User: The target is an archaeal pyridoxamine 5'-phosphate oxidase N-terminal domain-containing protein.

Target sequence: MMPIGVKELFENSKLVSLGTADRDGNPNVVPIFWKKILDEDRIILLDNFMRATKENILQNKKVCLSFWDPDTEEAYKIKGDAIYHSKGPVYERGREFMLKKKNKSPRGVVEVIVTEIYTIKPGPDAGKRIA

Starting nanobody, numbered sequentially like the target: QVQLVESGGGLVQTGDSLRLSCAASGRTDWISAMGWFRQAPGKERELVAAIGRYGGTTYYADFAKGRFTISRDNAKNMLYLRMSSLKPEDTAVYYCAADDMANIEELIEDPDYWGQGTQVTVSS

Structure prediction before any mutation:
Amino acid sequence: MMPIGVKELFENSKLVSLGTADRDGNPNVVPIFWKKILDEDRIILLDNFMRATKENILQNKKVCLSFWDPDTEEAYKIKGDAIYHSKGPVYERGREFMLKKKNKSPRGVVEVIVTEIYTIKPGPDAGKRIA
Amino acid sequence: QVQLVESGGGLVQTGDSLRLSCAASGRTDWISAMGWFRQAPGKERELVAAIGRYGGTTYYADFAKGRFTISRDNAKNMLYLRMSSLKPEDTAVYYCAADDMANIEELIEDPDYWGQGTQVTVSS
């Protein structure tokens, strides 16, 4: 279950950082602007321009999301398993939103199944698992 | 798909308080940020206040800080704006707005849904 503070900051952040890695562990990090919490365990990210990120997810489902508020220093890291969708119900939800906002379809939609959540706020609890 | 209906506007005196309400209906489970905008005659529509999906993050325009309070009740699908110390310059049509996949910044720039508006008139 995603803590309320994590959900609040995720949804209100302009962007979040998405980390992926290929089969050999070569990392890649990109900013994600179009994102939404689907439920307590699932997040979607819209793909318009992913190249290495998509290739990495197809080879290695493990992903990490990081986001923070520079004013309050609240900060979280979400780990999960990613699934890339180019069709189907999850894809169609993202397409509906993108057509409304940008009058175009996304290349795909990344579904992240949340497995671990950590606080990374500076202080005595930094790095602790909170879900 | 989402309908927003404002209520609570009217004619009041300088210094009065007023509470606006906005009822959301339809496909409300996806509504993210919500907010209030206003438009005075001959002026551009401007943000008054915005609130995040879960109610803990708020933003206020400078003219609203200290006088206005935004809140929401997700169980009832309601958005509220409590306005106090009203001034004639607060006279405007007030609009409820919502965005179904965005943070507060996206709501401010391009809301997905708008209400029809409710008139607030503040006399001296």
């Amino acid at each position: 279950m995603m803590p309320i503070g994590v959900k609040e900051l995720f949804e209100n952040s302009k962007l979040v950082s998405l980390g992926t890695a290929d089969r050999d562990g070569n990392p890649n990090v990109v900013p994600i602007f179009w994102k939404k919490i689907l439920d307590e365990d699932r997040i979607i990210l819209l793909d318009n321009f992913m190249r290495a990120t998509k290739e990495n997810i197809l080879q290695n489902k493990k992903v990490c999301l990081s986001f923070w508020d520079p004013d309050t220093e609240e900060a979280y890291k979400i780990k999960g398993d990613a699934i890339y969708h180019s069709k189907g119900p999850v894809y169609e939800r993202g397409r509906e939103f993108m057509l409304k906002k940008k009058n175009k379809s996304p290349r795909g939609v990344v579904e992240v199944i949340v497995t671990e959540i950590y606080t990374i706020k500076p202080g005595p609890d930094a790095g602790k698992r909170i879900a | 798909q989402v309908q927003l209906v404002e209520s609570g506007g009217g004619l009041v005196q300088t210094g009065d308080s007023l509470r606006l309400s906005c009822a959301a209906s339809g496909r409300t489970d996806w509504i993210s940020a919500m907010g209030w905008f206003r438009q005075a005659p001959g002026k551009e529509r401007e943000l008054v206040a915005a609130i995040g999906r879960y109610g803990g993050t708020t933003y206020y325009a400078d003219f609203a800080k200290g006088r206005f309070t935004i809140s929401r009740d997700n169980a009832k699908n309601m958005l509220y704006l409590r306005m106090s110390s009203l001034k004639p310059e607060d006279t405007a049509v007030y609009y409820c707005a919502a965005d179904d996949m965005a943070n507060i910044e996206e709501l401010i720039e391009d809301p997905d849904y708008w209400g029809q508006g409710t008139q607030v008139t503040v006399s001296s």

Reply: Every structure and outcome here is a computed prediction, with nothing measured in a lab.

User: What's the binding verdict on the mutations G52I, Y54L and P111L together?

Reply: Unfavorable: weaker predicted binding. In the starting binder, Y54 in CDR2 lies against target I4, K7, E8 and E11, G52 grazes target N12, and P111 has no stable contact. The variant cannot be placed reliably, so the cause is unclear.

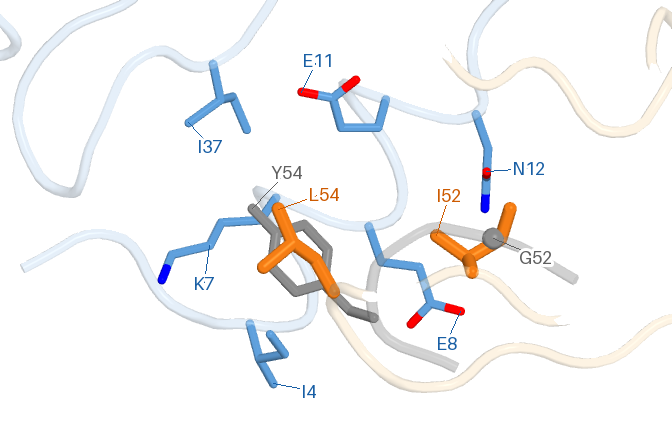
Y54L and G52I near target I4, K7, E8 and N12, with old side chains gray, new ones orange and target residues blue. Only one of the repeated predictions is pictured each time, with dashes for its possible hydrogen bonds; the description keeps to bonds found in a majority of the models.

User: Should Y54L with T57H and N103Y be avoided?

Reply: Yes, predicted binding drops. Binder T57 and N103 both touch target N12 beforehand, but the new arrangement is uncertain. Both steps replace Y54, hinting that its ring matters without isolating it.

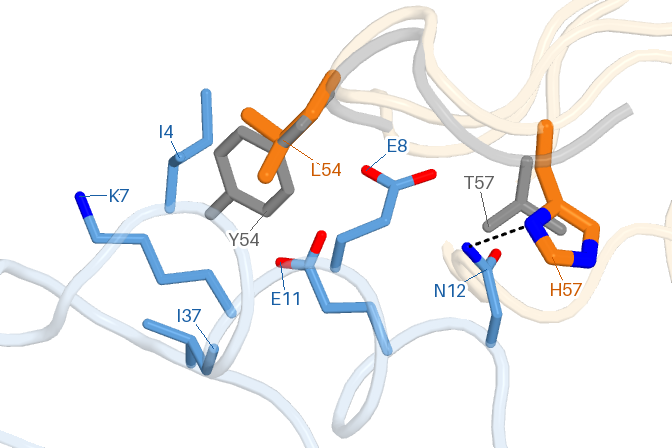
Y54L and T57H near target I4, E8 and N12.

User: Hypothetically, would A102G make binding worse or better?

Reply: Better, by prediction, so this becomes the parent for later steps. The CDR3 alanine only brushes target E11, and glycine makes no lasting contact. Contacts don't explain the gain, though losing the methyl may give the loop room.

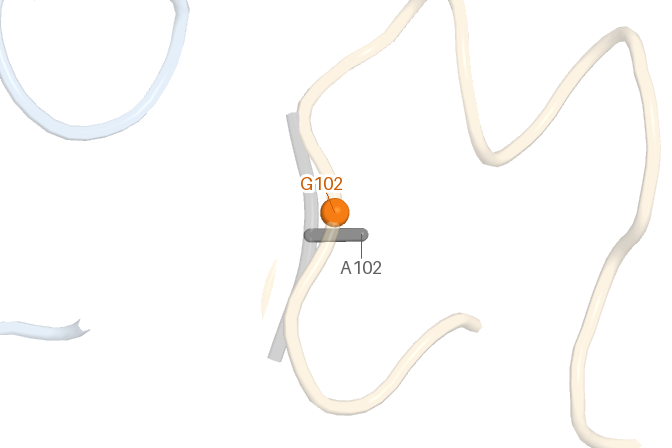
A102G, with no target residue close enough to draw.

User: What's the verdict on W30F with N103R?

Reply: Unfavorable: binding is predicted to weaken. In CDR1, F30 keeps tryptophan's contacts with target K36 and R93 and adds F97. Binder R103 reaches target K14 but loses asparagine's hydrogen bond to the N12 backbone, while binder M101 leaves target K35 and L46. Neither mutation can be blamed individually.

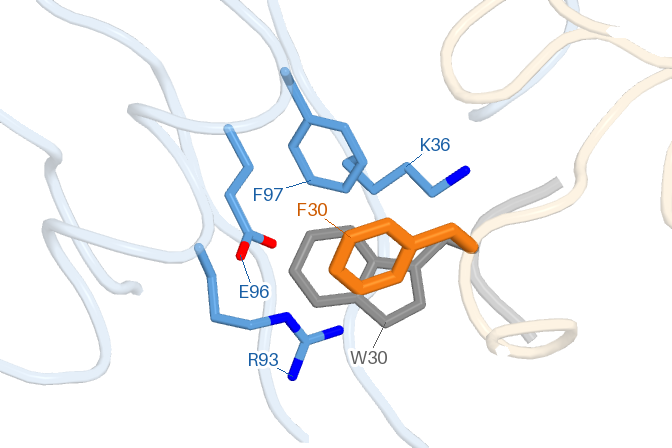
W30F near target K36, R93 and F97.

User: Should T57I with D100L be avoided?

Reply: No, the pair boosts predicted binding and joins the parent. Binder I57 adds target E8 to threonine's contact with N12. In CDR3, L100 gives up a salt bridge to target K100 but rests against that lysine and F97, keeping the backbone hydrogen bond to K36. Nonpolar side chains may suit the ring and the hydrocarbon stems of these charged residues.

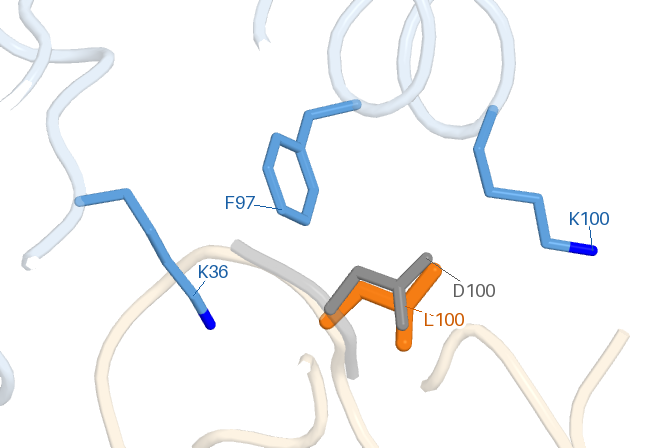
D100L near target K36, F97 and K100.

User: Would G55R make binding worse or better?

Reply: Worse, in the model. Arginine keeps glycine's backbone hydrogen bond to target E8, adds packing on I4, G5 and E8, and forms a salt bridge with E74. Binder I104 loses its backbone bond to target N12, so the cost may lie elsewhere in the interface.

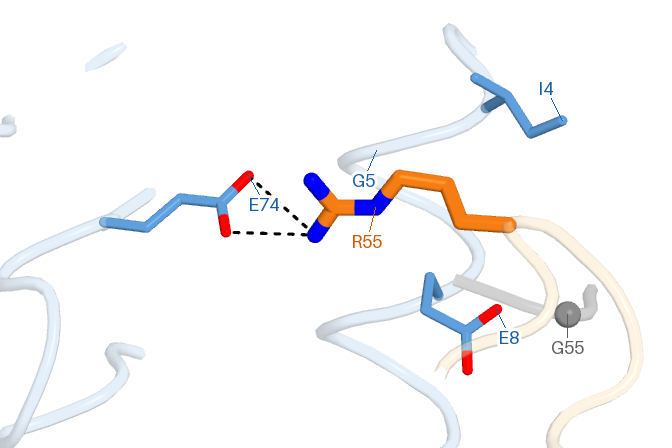
G55R near target I4, G5, E8 and E74.

User: What's the verdict on R53Y, Y54I and D99N?

Reply: Strongly unfavorable: much weaker predicted binding. They remove binder R53 from target E11, the Y54 ring from its helix, and the charge that pairs binder D99 with target K101. No dependable pose emerges to tell these losses apart.

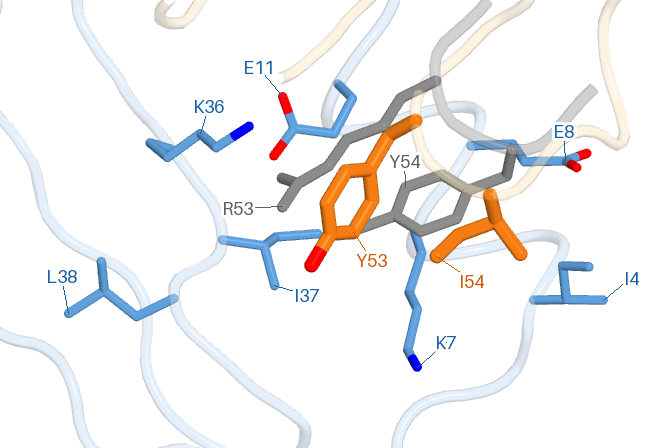
Y54I and R53Y near target I4, E8, E11 and K36.

User: Should G52T, G55R and N103R together be avoided?

Reply: No, predicted binding improves, and all three carry forward. Where glycine hardly meets target E8, binder T52 packs and hydrogen bonds. Binder R55 again pairs with target E74, and R103 trades its bond to the N12 backbone for a longer reach across target N12, S13 and K14. Both arginines appear in earlier setbacks, so their value seems to depend on context, perhaps on T52.

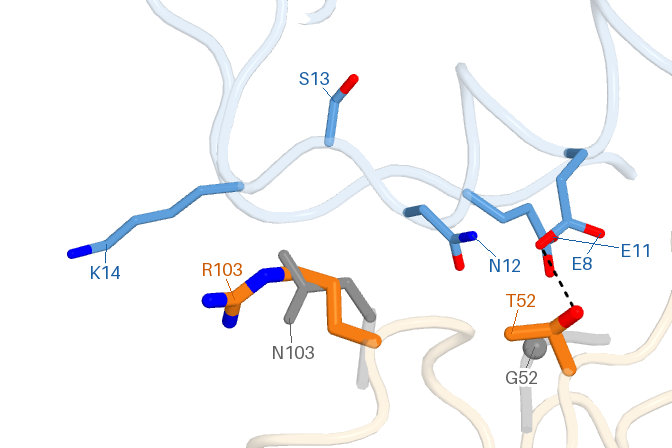
N103R and G52T near target E8, N12, S13 and K14.

User: Would W30Y, M101Y and G102M make binding worse or better?

Reply: Far worse, by prediction, despite added contacts. Binder Y30 gains a hydrogen bond to target R93, and Y101 keeps methionine's packing on target W34 and F97 while bonding to the F33 backbone. Binder M102 presses on target E11, N12 and K35, which glycine scarcely reaches. Crowding there would fit the A102G result, but is not isolated.

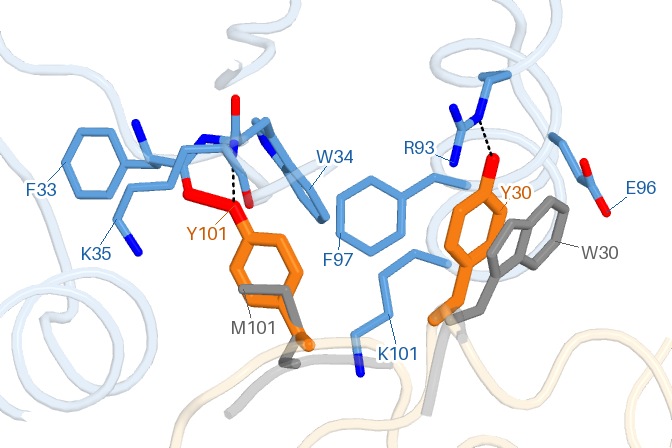
M101Y and W30Y near target F33, W34, R93 and F97.

User: What's the verdict on S32R?

Reply: Strongly unfavorable: much weaker binding is expected. The CDR1 serine hydrogen bonds to target E11. Arginine makes a salt bridge there and bonds to the I37 backbone, but brings positive charge beside target K36, and binder Y54 loses target E11 and I37. Repulsion and bulk probably outweigh the new bonds.

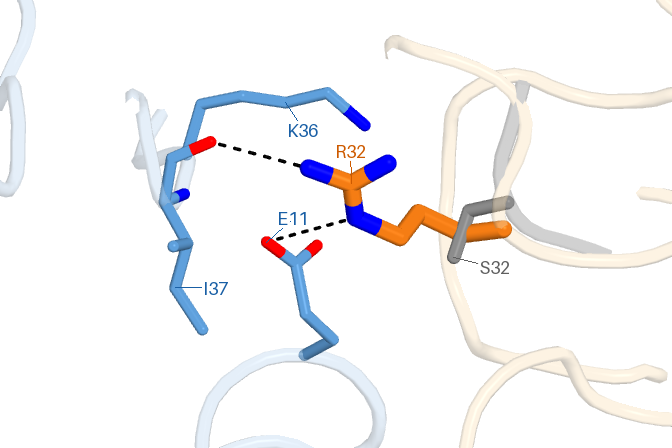
S32R near target E11, K36 and I37.

User: Should W30F alone be avoided?

Reply: No, it boosts predicted binding and enters the parent. Tryptophan leans on target E96, whereas phenylalanine settles among K36, L38, I44, R93 and F97, keeping the backbone bond to K36. The smaller, nonpolar ring seems to fit this hydrophobic patch better. Its earlier setback involves a different parent and a second mutation.

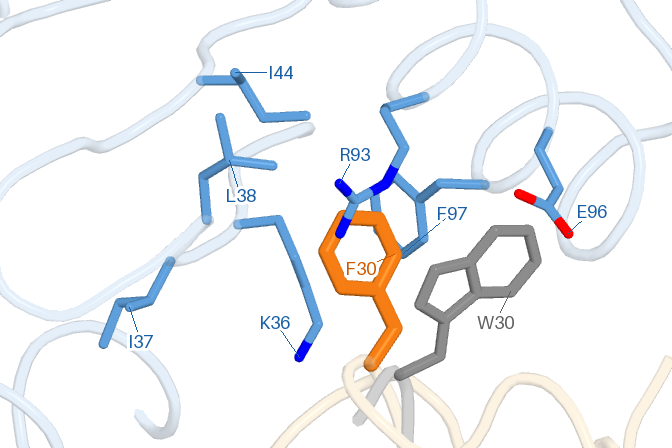
W30F near target K36, L38, I44, R93 and F97.

User: Would R27G, T52R and L100N make binding worse or better?

Reply: Worse, in the model. Binder G27 forfeits a salt bridge to target E96, and N100 keeps target F97 but loses leucine's packing on K100 and K101. Binder R52 replaces threonine's hydrogen bond to target E8 with a salt bridge and reaches N12, yet binder Y54 and G102 lose backbone bonds to that helix, possibly through crowding.

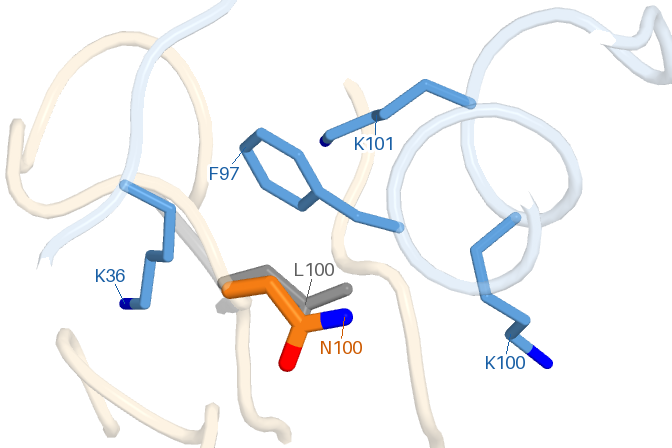
L100N near target K36, F97, K100 and K101.

User: What's the verdict on R27K, D29E and G102S?

Reply: Strongly unfavorable: far weaker predicted binding. Binder K27 and E29 preserve the salt bridges to target E96 and R93, respectively. Binder S102 packs against target E11 and N12 but loses glycine's backbone-to-backbone bond with E11. That makes serine the likeliest cause, though it is not tested alone.

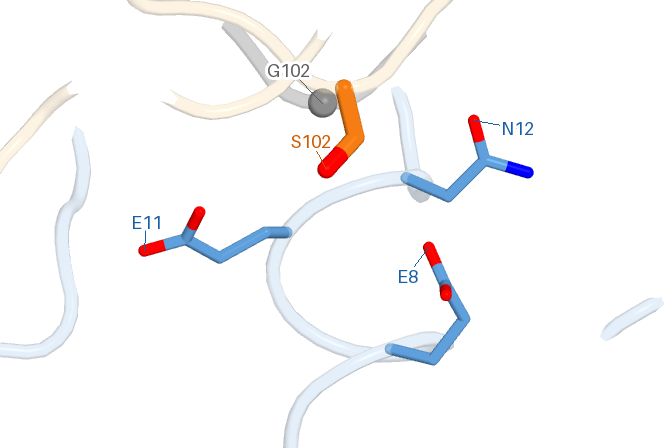
G102S near target E8, E11 and N12.

User: Should T52K with R55H be avoided?

Reply: Yes, predicted binding drops sharply. Binder H55 touches only target I4, losing arginine's bonds to E8 and E74. Binder K52 swaps threonine's snug contact with target E8 for a salt bridge and bonds to N12. As with R52, binder Y54 and G102 lose backbone bonds, suggesting that long side chains disturb this spot.

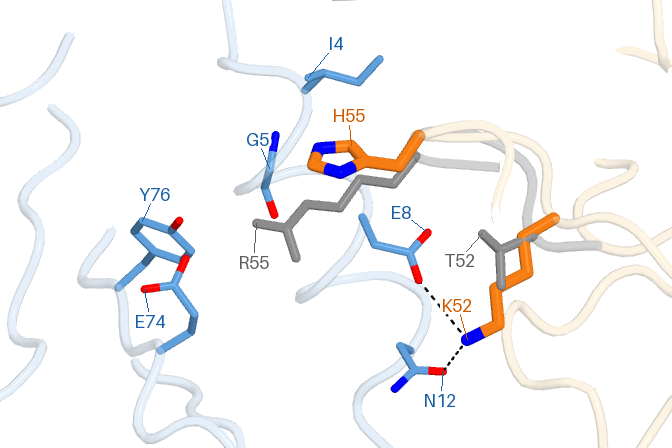
R55H and T52K near target I4, E8, N12 and E74.

User: Would D112W make binding worse or better?

Reply: Far worse, by prediction. The CDR3 aspartate has a salt bridge to target K101 and a backbone bond to K100. Tryptophan loses both while spreading onto target W34 and F97. Binder D99 also releases target K101, although binder D110 picks it up. The extra packing apparently cannot replace the original polar network.

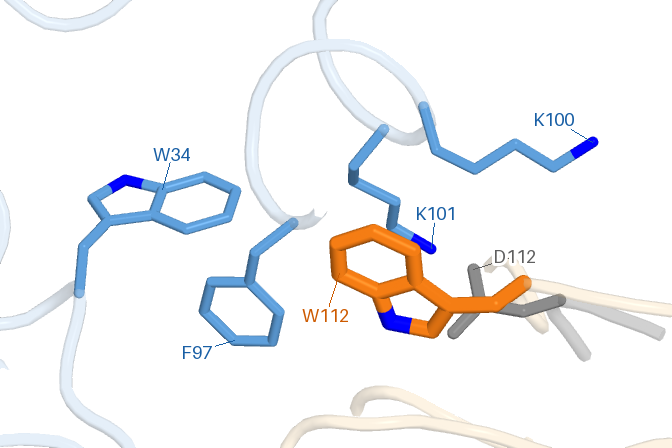
D112W near target W34, F97, K100 and K101.

User: What's the verdict on Y54Q, L100R and Y113D?

Reply: Strongly unfavorable: much weaker predicted binding. The binder loses Y54's broad ring contact and the packing of Y113 on target K100, while replacing L100 with a positive charge where target lysines cluster. Any could hurt, but the variant's placement is too uncertain to say.

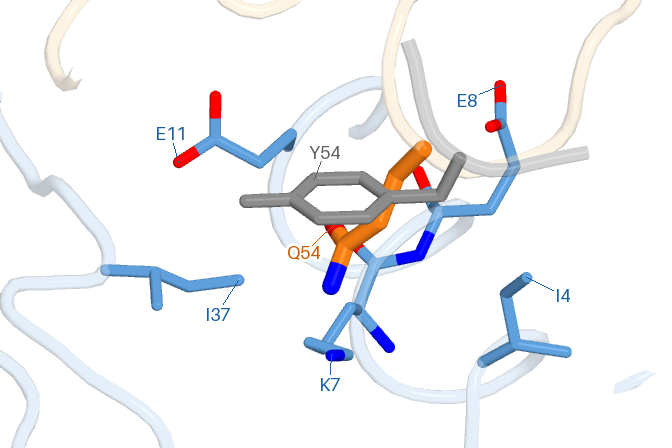
Y54Q, laid onto the parent's pose, near target I4, K7, E8, E11 and I37.

User: Should R55Y with L100M be avoided?

Reply: Yes, predicted binding falls steeply. Binder M100 retains leucine's contacts. Binder Y55 keeps the backbone bond to target E8 and adds I4, but loses the E74 salt bridge, and binder T52 and I57 stop packing on target E8. Position 55 is the likelier cause, though the pair leaves that open.

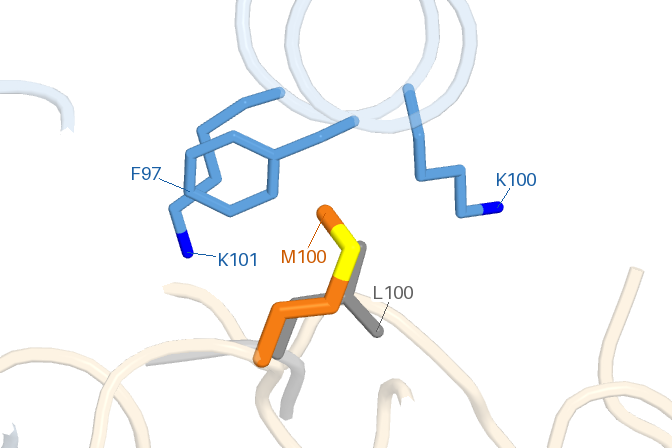
L100M near target F97, K100 and K101.

User: Which design comes out best, and what does this target want?

Reply: The best carries W30F, G52T, G55R, T57I, D100L, A102G and N103R, with a confidently modelled interface and far better predicted binding than the start.

Final sequence: QVQLVESGGGLVQTGDSLRLSCAASGRTDFISAMGWFRQAPGKERELVAAITRYRGITYYADFAKGRFTISRDNAKNMLYLRMSSLKPEDTAVYYCAADLMGRIEELIEDPDYWGQGTQVTVSS

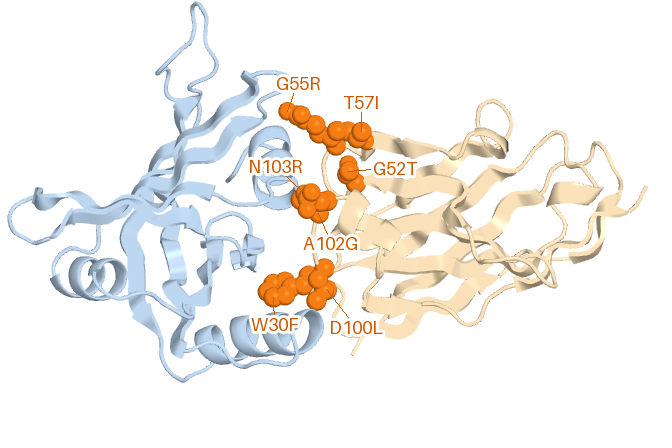
The final complex, target pale blue and binder pale orange, with side chains that differ from the start as orange spheres.

The predictions favor nonpolar side chains around target F97: binder F30, which also reaches target L38 and I44, along with binder L100 and M101. The backbones of binder F30 and L100 both bond to target K36.

Along the target helix bearing E8 and E11, they favor the binder's Y54 ring, small polar S32 and T52, nonpolar I57, and glycine at 102. Every variant replacing Y54 fares worse, though always with other mutations.

Around the edges, binder D99 and D112 pair with target K101, binder R27 with target E96, and binder D29 with target R93. Binder R55, facing target E74, and R103 are supported only together with T52.

The predictions disfavor arginine at binder position 32, tryptophan at 112 and, less certainly, long side chains at 52 or anything beyond glycine at 102. Added contacts often fail to pay when they disturb existing backbone hydrogen bonds.